User: Which surface does my minibinder cover on this BLUF domain-containing protein from Hyphomonas?

Target: MFRLIYVSTAKFGLAETDLSNILEEATTANAQRGITGALLFNGLNFLQLLEGEQRDVRETYQRIVRDPRHTSVVTILQEDADERVFPDWSMQLKARPSTANPDFGDGTDFSDVTGRGMPEHLSRIFGNFDTLKG

Starting binder: MSIREEHIARHEELMEKAENVLQDFPYDQEVFEELLKELKELLDKVPKDDPLYREVRFLYEFSKAYYDDFIEWKKRKNQ

Predicted structure:
Amino acid sequence: MFRLIYVSTAKFGLAETDLSNILEEATTANAQRGITGALLFNGLNFLQLLEGEQRDVRETYQRIVRDPRHTSVVTILQEDADERVFPDWSMQLKARPSTANPDFGDGTDFSDVTGRGMPEHLSRIFGNFDTLKG
Amino acid sequence: MSIREEHIARHEELMEKAENVLQDFPYDQEVFEELLKELKELLDKVPKDDPLYREVRFLYEFSKAYYDDFIEWKKRKNQ
């Protein structure tokens, strides 16, 4: 099992329909490739965790890096892992309202993600991202 | 090369440095502090109305959150 985490900056003017399209495309493609994970959006930046077979994760990541809906993609973790953190999620989008977009998202904070049992180093990554206002 | 192109190139260099620093826990504190200094210097040069500004700010703030968390981890380990 391979795991990859990256962060990025959303393109200026990203709309809710862009997020819906991102989630729908990711869910479909990830299910076909046995990839699970979570996508967090704080109103300005993305954080995404991908887990699955290394070849499939790396190929998916190359497509993500070229996606014009974000820029400044930075890899922050690559590791082999024994177990998935999100075995039941082909991809879950968690979007947090921001000052610029107070109605954005479904009103759910990141607690569904940060409240999962996971290795401490992963909890620290999500926690560090959760401190940023977007 | 224009000033803006220089800032873009510098940001790309610092993204790569951040990838190397953030993936190497426990971090080298001096190297991490150098990264933060370099990010802050770039952030101070980029105009706030340039789209690059928010990208550099994010990398700085995210890296700073990692650094602050690392410093707290070290304090607890040494108690």

Expert: It covers a stretch of the target's strands, the adjoining loops and a neighbouring helix, using its own helices 1 and 3. All structures and binding effects here are computed rather than measured, so they may be mistaken.

User: Call the best design so far the reference. The opening round is E19K, in helix 1. The glutamate rests against target V74 and T75 and hydrogen-bonds to the T75 backbone. Is predicted binding stronger or weaker?

Expert: Much weaker, so the starting design remains the reference. Lysine touches only T75, and binder Q23 also loses its bond to that backbone, gaining one to target Q78. The backbone probably needs a hydrogen-bond acceptor, which lysine's side chain lacks.

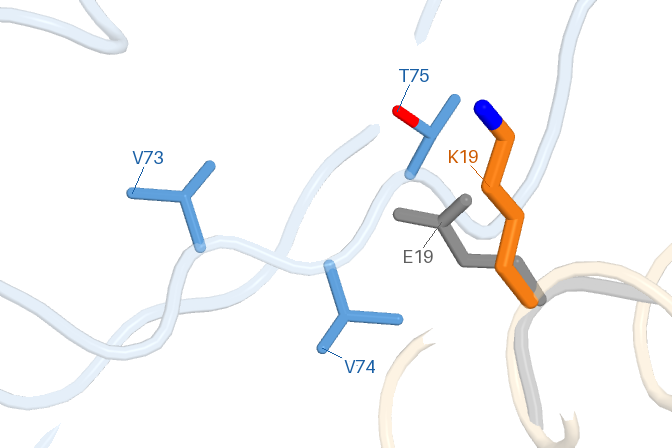
E19K beside target V73, V74 and T75, with the old side chain gray, the new one orange and target residues blue. These views use one predicted model apiece and draw its polar contacts as dashes; the text counts only contacts that most of the models share.

User: F62, in helix 3, nestles among target V7, I76, N128, F129 and L132. How would binding shift with F62R?

Expert: It is predicted to weaken sharply. The arginine cannot be placed reliably, so its contacts are unknown. Burying a charge in this largely hydrophobic pocket is likely costly.

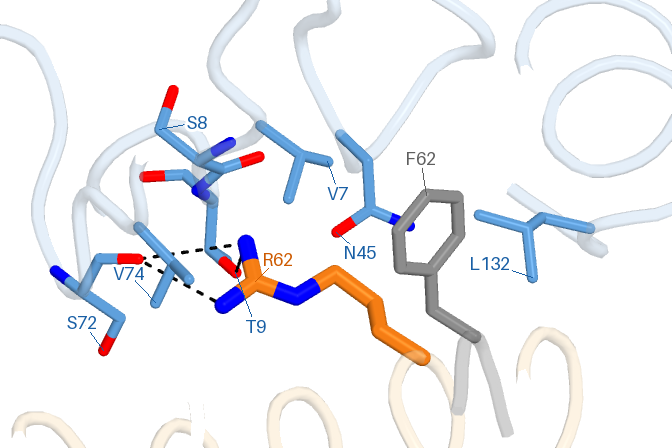
F62R with target V7, T9, N45, V74 and L132.

User: Q23, in helix 1, lies along target T75, I76 and L77 and bonds to the T75 backbone. Would ordering Q23K give me a better binder?

Expert: No, a worse one is expected. Lysine finds no lasting contact, and binder F62 loses target F129. Glutamine's neutral amide, which both donates and accepts hydrogen bonds, seems better suited to this strand.

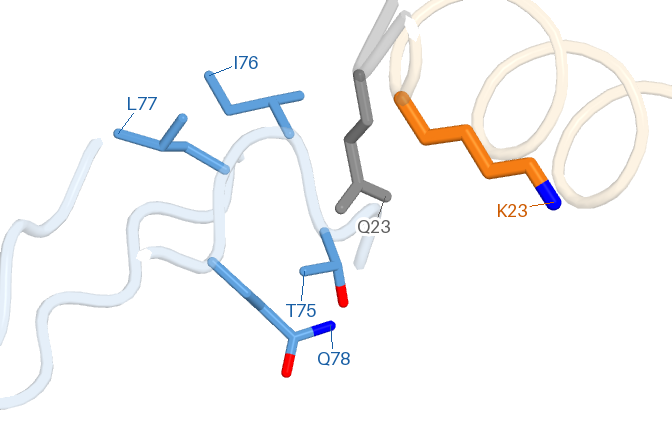
Q23K with target T75, I76, L77 and Q78.

User: R54, in helix 3, touches target T9 and bonds to the A10 backbone. Pick the word for R54Y: stronger or weaker?

Expert: Stronger, by prediction, and R54Y enters the reference. Tyrosine gives up both contacts to lean on target L44, while binder Q23 gains a hydrogen bond to target Q78. Covering a leucine with an aromatic ring may be worth more than a flexible arginine's bond.

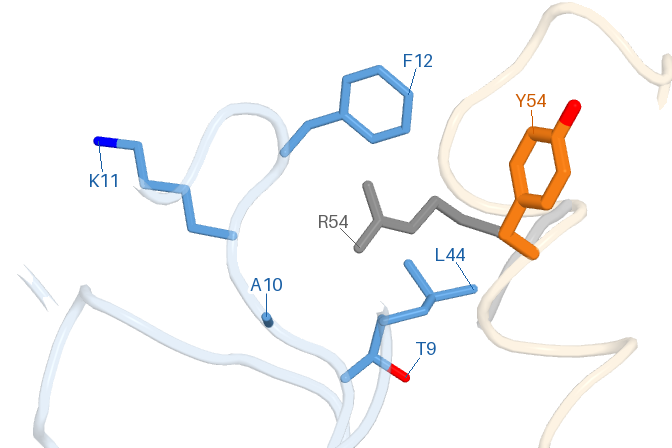
R54Y with target T9, A10, K11, F12 and L44.

User: R57, also in helix 3, only grazes target L44 and G134. What would R57I do to binding?

Expert: Predicted binding falls steeply. Isoleucine makes no consistent contact, and binder F62 and A65 both come away from target N128. The arginine's faint contacts don't explain so large a loss.

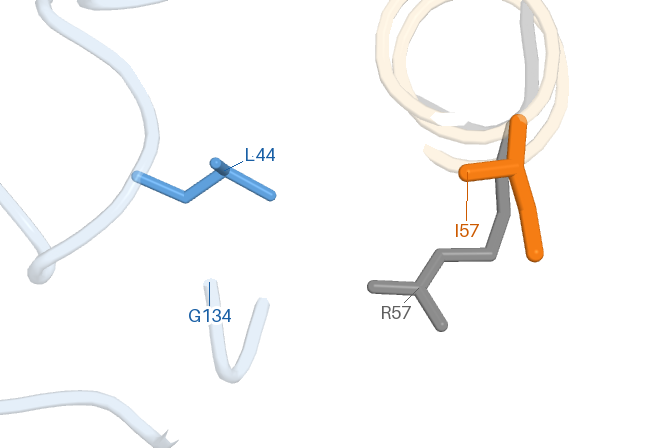
R57I with target L44 and G134.

User: With Y54 in place, binder E19 still meets target V74 and T75 and bonds to the T75 backbone. Would E19K improve on this reference?

Expert: No, it is modelled as far worse. Lysine again keeps only T75, and binder Q23 loses its hold on target T75 and Q78. The edit in helix 3 apparently cannot make up for a loosened helix 1.

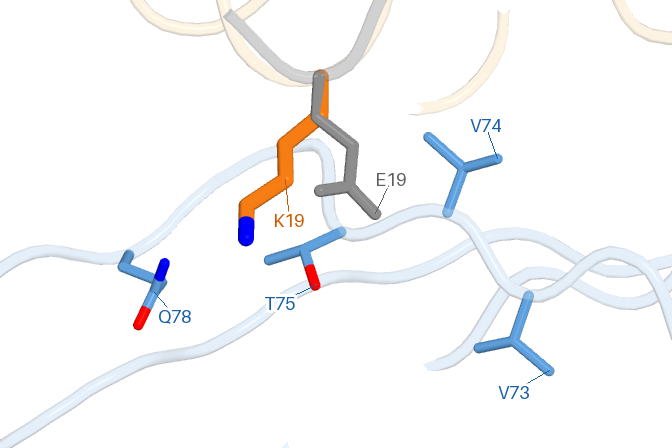
E19K with target V73, V74, T75 and Q78.

User: The next round is F62N, replacing the ring that contacts target V7, I76, N128, F129 and L132. Stronger or weaker?

Expert: Far weaker in the prediction. Asparagine reaches only L132, and binder Q23 separates from target T75 and I76. A small polar amide probably leaves the pocket underfilled, so avoiding charge is not enough here.

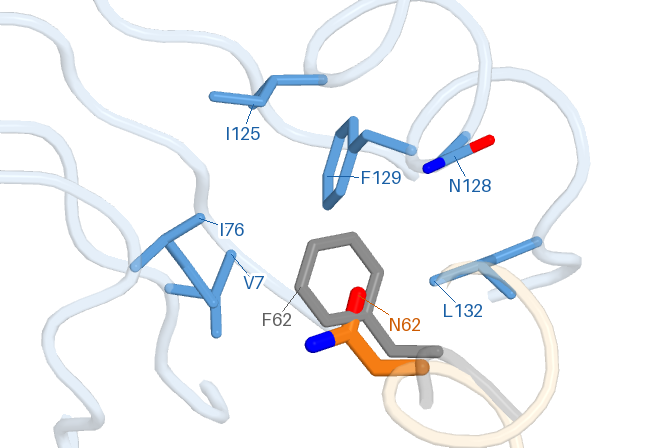
F62N with target V7, I76, N128, F129 and L132.

User: E55, in helix 3, sits against target T9, T71 and S72, hydrogen-bonding to S72. How would binding respond to E55Q?

Expert: It is expected to weaken. Glutamine retains the same neighbours and the bond, so the contacts offer no explanation. The negative charge itself may help.

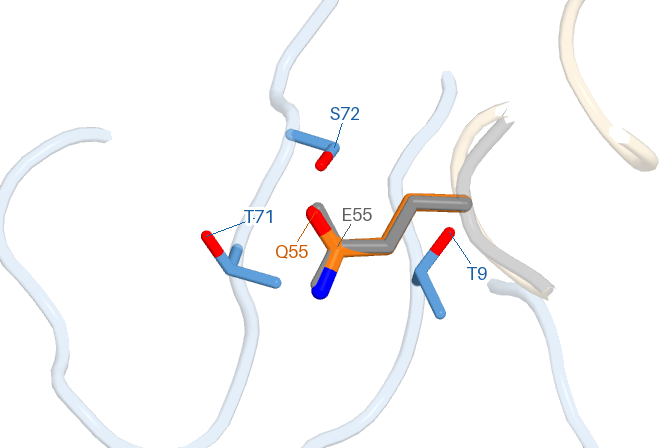
E55Q with target T9, T71 and S72.

User: F58, a helical turn from binder F62, presses on target V7, N45, F129 and L132. Would F58L be a better binder to order?

Expert: No, it is predicted to be worse. Leucine keeps V7 and N45 and adds target S8 and T9, while binder L59 picks up target V74. But F129 and L132 are lost, suggesting that the ring is needed to bridge from the strands to the target's helix.

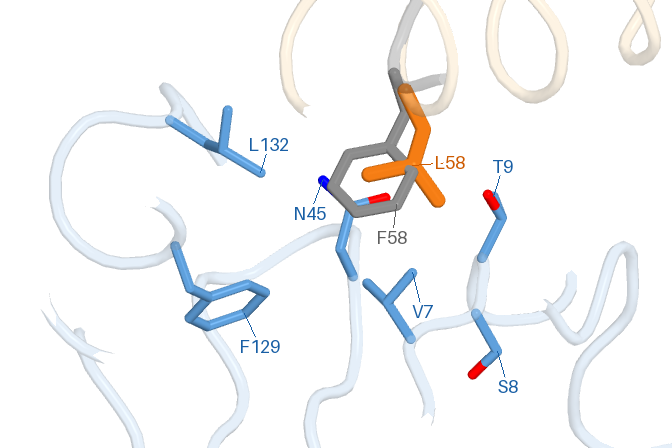
F58L with target V7, S8, T9, N45, F129 and L132.

User: Binder Q23 now touches target T75 and I76, bonding to the T75 backbone and to Q78. Is Q23F stronger or weaker?

Expert: Much weaker, as computed. Phenylalanine never settles on the target, and binder F62 loses target N128 and F129. Like lysine, the ring presumably cannot replace the amide's hydrogen bonding.

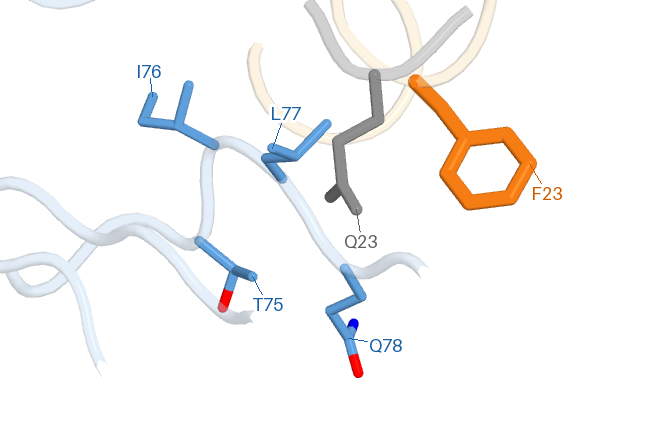
Q23F with target T75, I76, L77 and Q78.

User: Back to binder F58, against target V7, N45, F129 and L132. Which way would F58N move binding?

Expert: Toward weaker predicted binding. Asparagine touches only target T9. Other contacts rearrange: binder L22, Y54 and Y66 gain some, while binder E55 and F62 lose some. As with leucine, the shorter side chain probably cannot span the pocket.

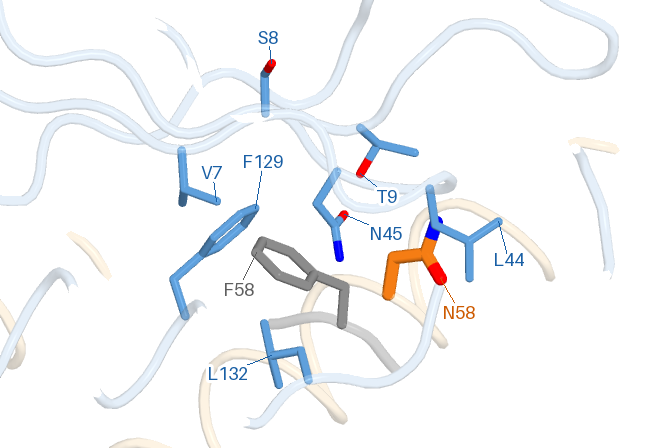
F58N with target V7, T9, N45, F129 and L132.

User: Would I get a better binder from E55Y, replacing the glutamate that meets target T9 and T71 and bonds to S72?

Expert: No, the prediction is a worse one. Tyrosine stays on T9 and T71 but loses S72, and binder F62 slips off target N128. Since glutamine keeps the S72 bond and still falls short, the missing carboxylate is the likelier shared cause.

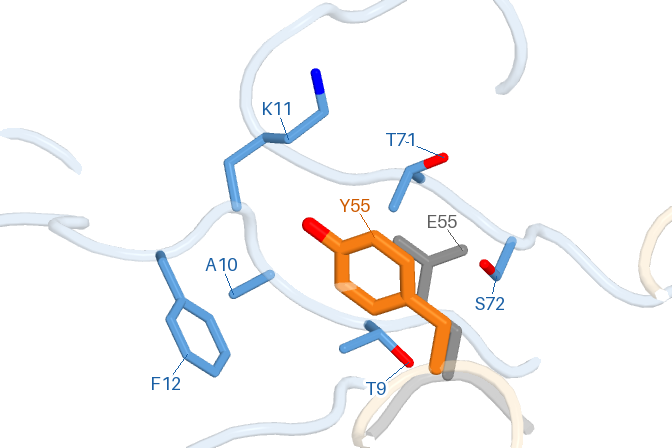
E55Y with target T9, A10, K11, F12, T71 and S72.

User: In the reference, Y66 of helix 3 lies against target I76 and N128. Y66F removes its hydroxyl. Stronger or weaker?

Expert: Stronger, as modelled, so Y66F joins R54Y in the reference. The ring keeps N128 and trades I76 for target I125, while binder Q23 loses its bond to target Q78. A spot flanked by isoleucines plausibly prefers a wholly nonpolar side chain.

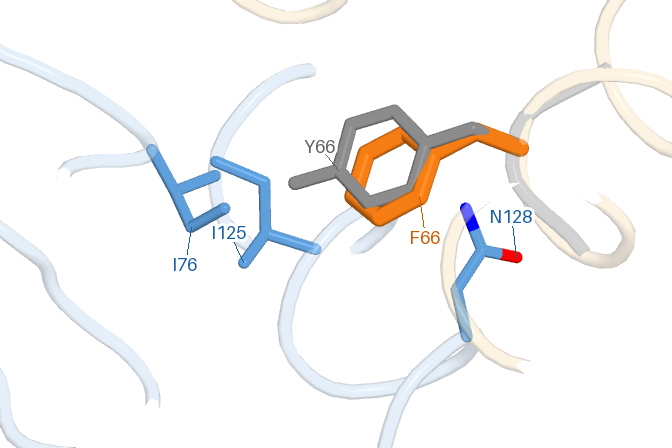
Y66F with target I76, I125 and N128.

User: Binder E19 retains target V74, T75 and its backbone bond. How would binding change with E19Y?

Expert: It is predicted to weaken. Tyrosine lies on target T75 and I76 without that bond. Binder Q23 switches its own backbone bond from T75 to I76, and binder F66 gains target R124. These new contacts seem not to repay the loss of glutamate's anchor.

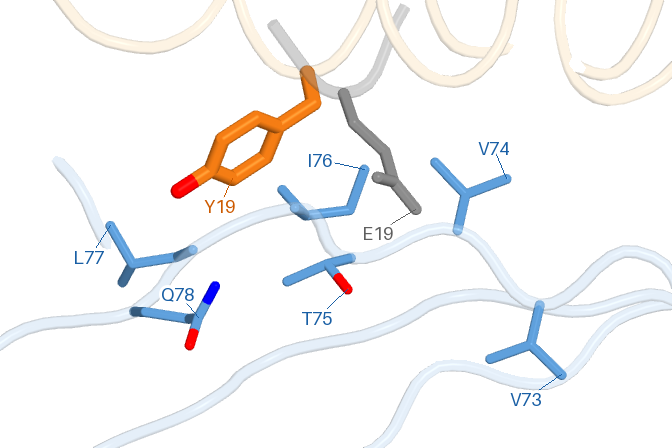
E19Y with target V73 through Q78.

User: Would ordering E19V do better than that same glutamate, with its grip on target V74 and T75?

Expert: No, expect a far worse binder. Valine merely brushes those residues, and binder Q23 loses target I76, L77 and its T75 backbone bond. Valine is short, has no side-chain acceptor and suits helices poorly, all of which may contribute.

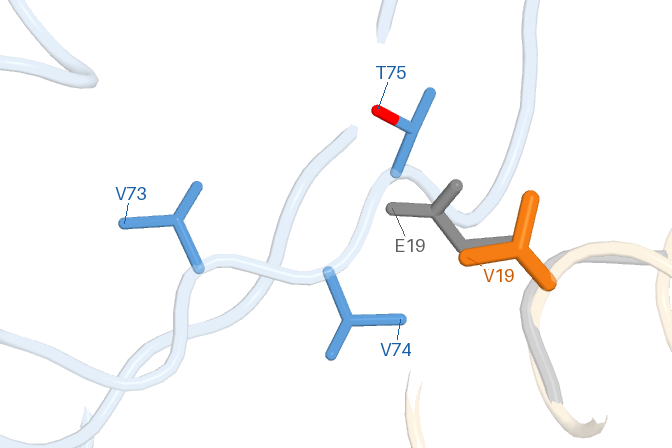
E19V with target V73, V74 and T75.

User: Now take E19K with both Y54 and F66 present, again replacing the glutamate that touches target V74 and bonds to T75. Stronger or weaker?

Expert: Weaker in the computed comparison. Lysine contacts T75 alone, and neither it nor binder Q23 bonds to that backbone. The penalty is milder than in the earlier rounds, but it again points to the missing acceptor.

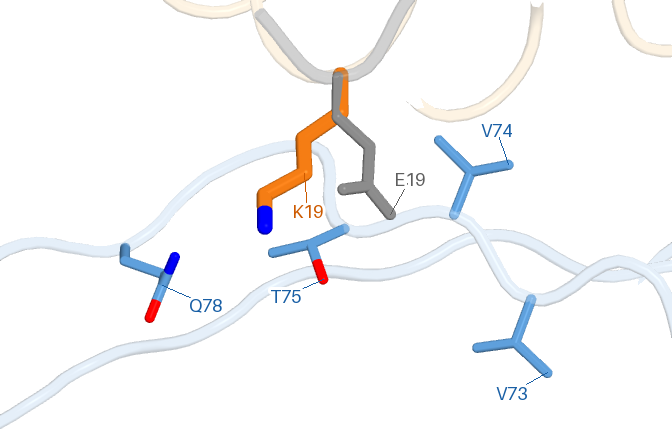
E19K with target V73, V74, T75 and Q78.

User: Binder F62 currently fits among target V7, I76, F129 and L132. How would binding shift with F62W?

Expert: It is expected to weaken greatly. Tryptophan keeps those neighbours and adds target L47, I125 and N128, yet binder Q23 loses target I76, L77 and the T75 backbone bond. The larger ring may wedge helix 1 away from the strand, so extra local contact can come at a cost elsewhere.

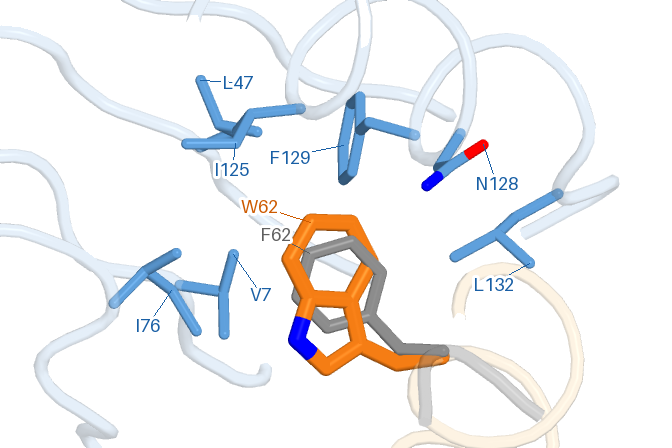
F62W with target V7, L47, I76, I125, N128, F129 and L132.

User: Binder F66 rests on target I125 and N128. Would F66M give me a better binder than I have now?

Expert: Yes, a better one is predicted, and it becomes the reference. Methionine holds both contacts. Binder D69 gains a backbone hydrogen bond with target R124 and contact with N128, while binder Q23 regains its bond to target Q78 and leaves L77. A flexible hydrophobic chain may let the helices settle together more closely.

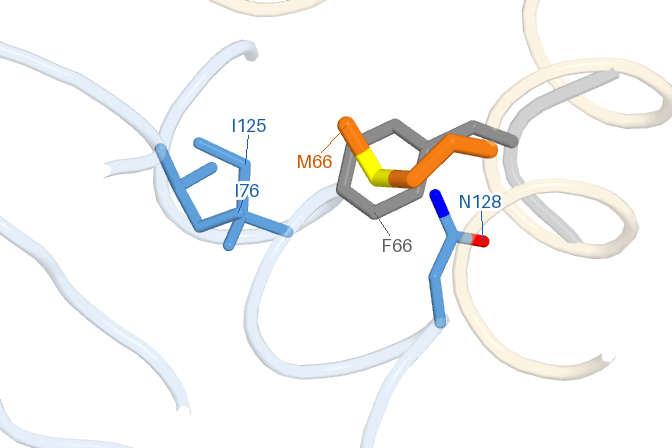
F66M with target I76, I125 and N128.

User: Which design comes out best overall?

Expert: The one carrying R54Y+Y66M, reached by way of Y66F. Its predicted binding is far better than the start's, and its interface is modelled with confidence.

Final binder: MSIREEHIARHEELMEKAENVLQDFPYDQEVFEELLKELKELLDKVPKDDPLYYEVRFLYEFSKAMYDDFIEWKKRKNQ

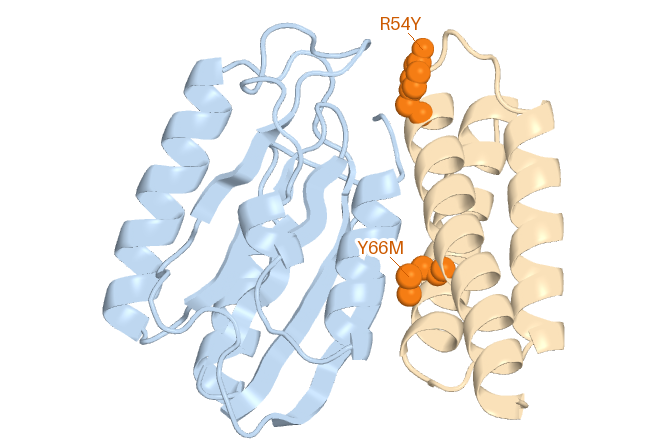
The final complex, with the target pale blue, the binder pale orange and the side chains changed by R54Y+Y66M as orange spheres.

User: So what does this target want from a binder?

Expert: The predictions favor a hydrophobic centre with phenylalanine at binder positions 58 and 62, over target V7, F129 and L132. Smaller or polar replacements fare worse, as does the bulkier tryptophan at 62. On either side, they favor tyrosine at 54 against target L44, and a nonpolar residue at 66 against target I125 and N128, with methionine the best of those tried.

Around that centre they favor particular polar groups: binder E19 for the target's T75 backbone, binder Q23 along the same strand, and binder E55 at target S72. Binder M15, A65, D69 and W73 also make contact, including a salt bridge from D69 to target R124, but no round tests them.

The predictions argue against lysine or aromatic rings at binder positions 19 and 23, valine at 19, removing the charge at 55, and isoleucine at 57, however dispensable that arginine looks. Check the whole interface after each edit, because several of the largest predicted losses coincide with a different residue losing its hold on the target.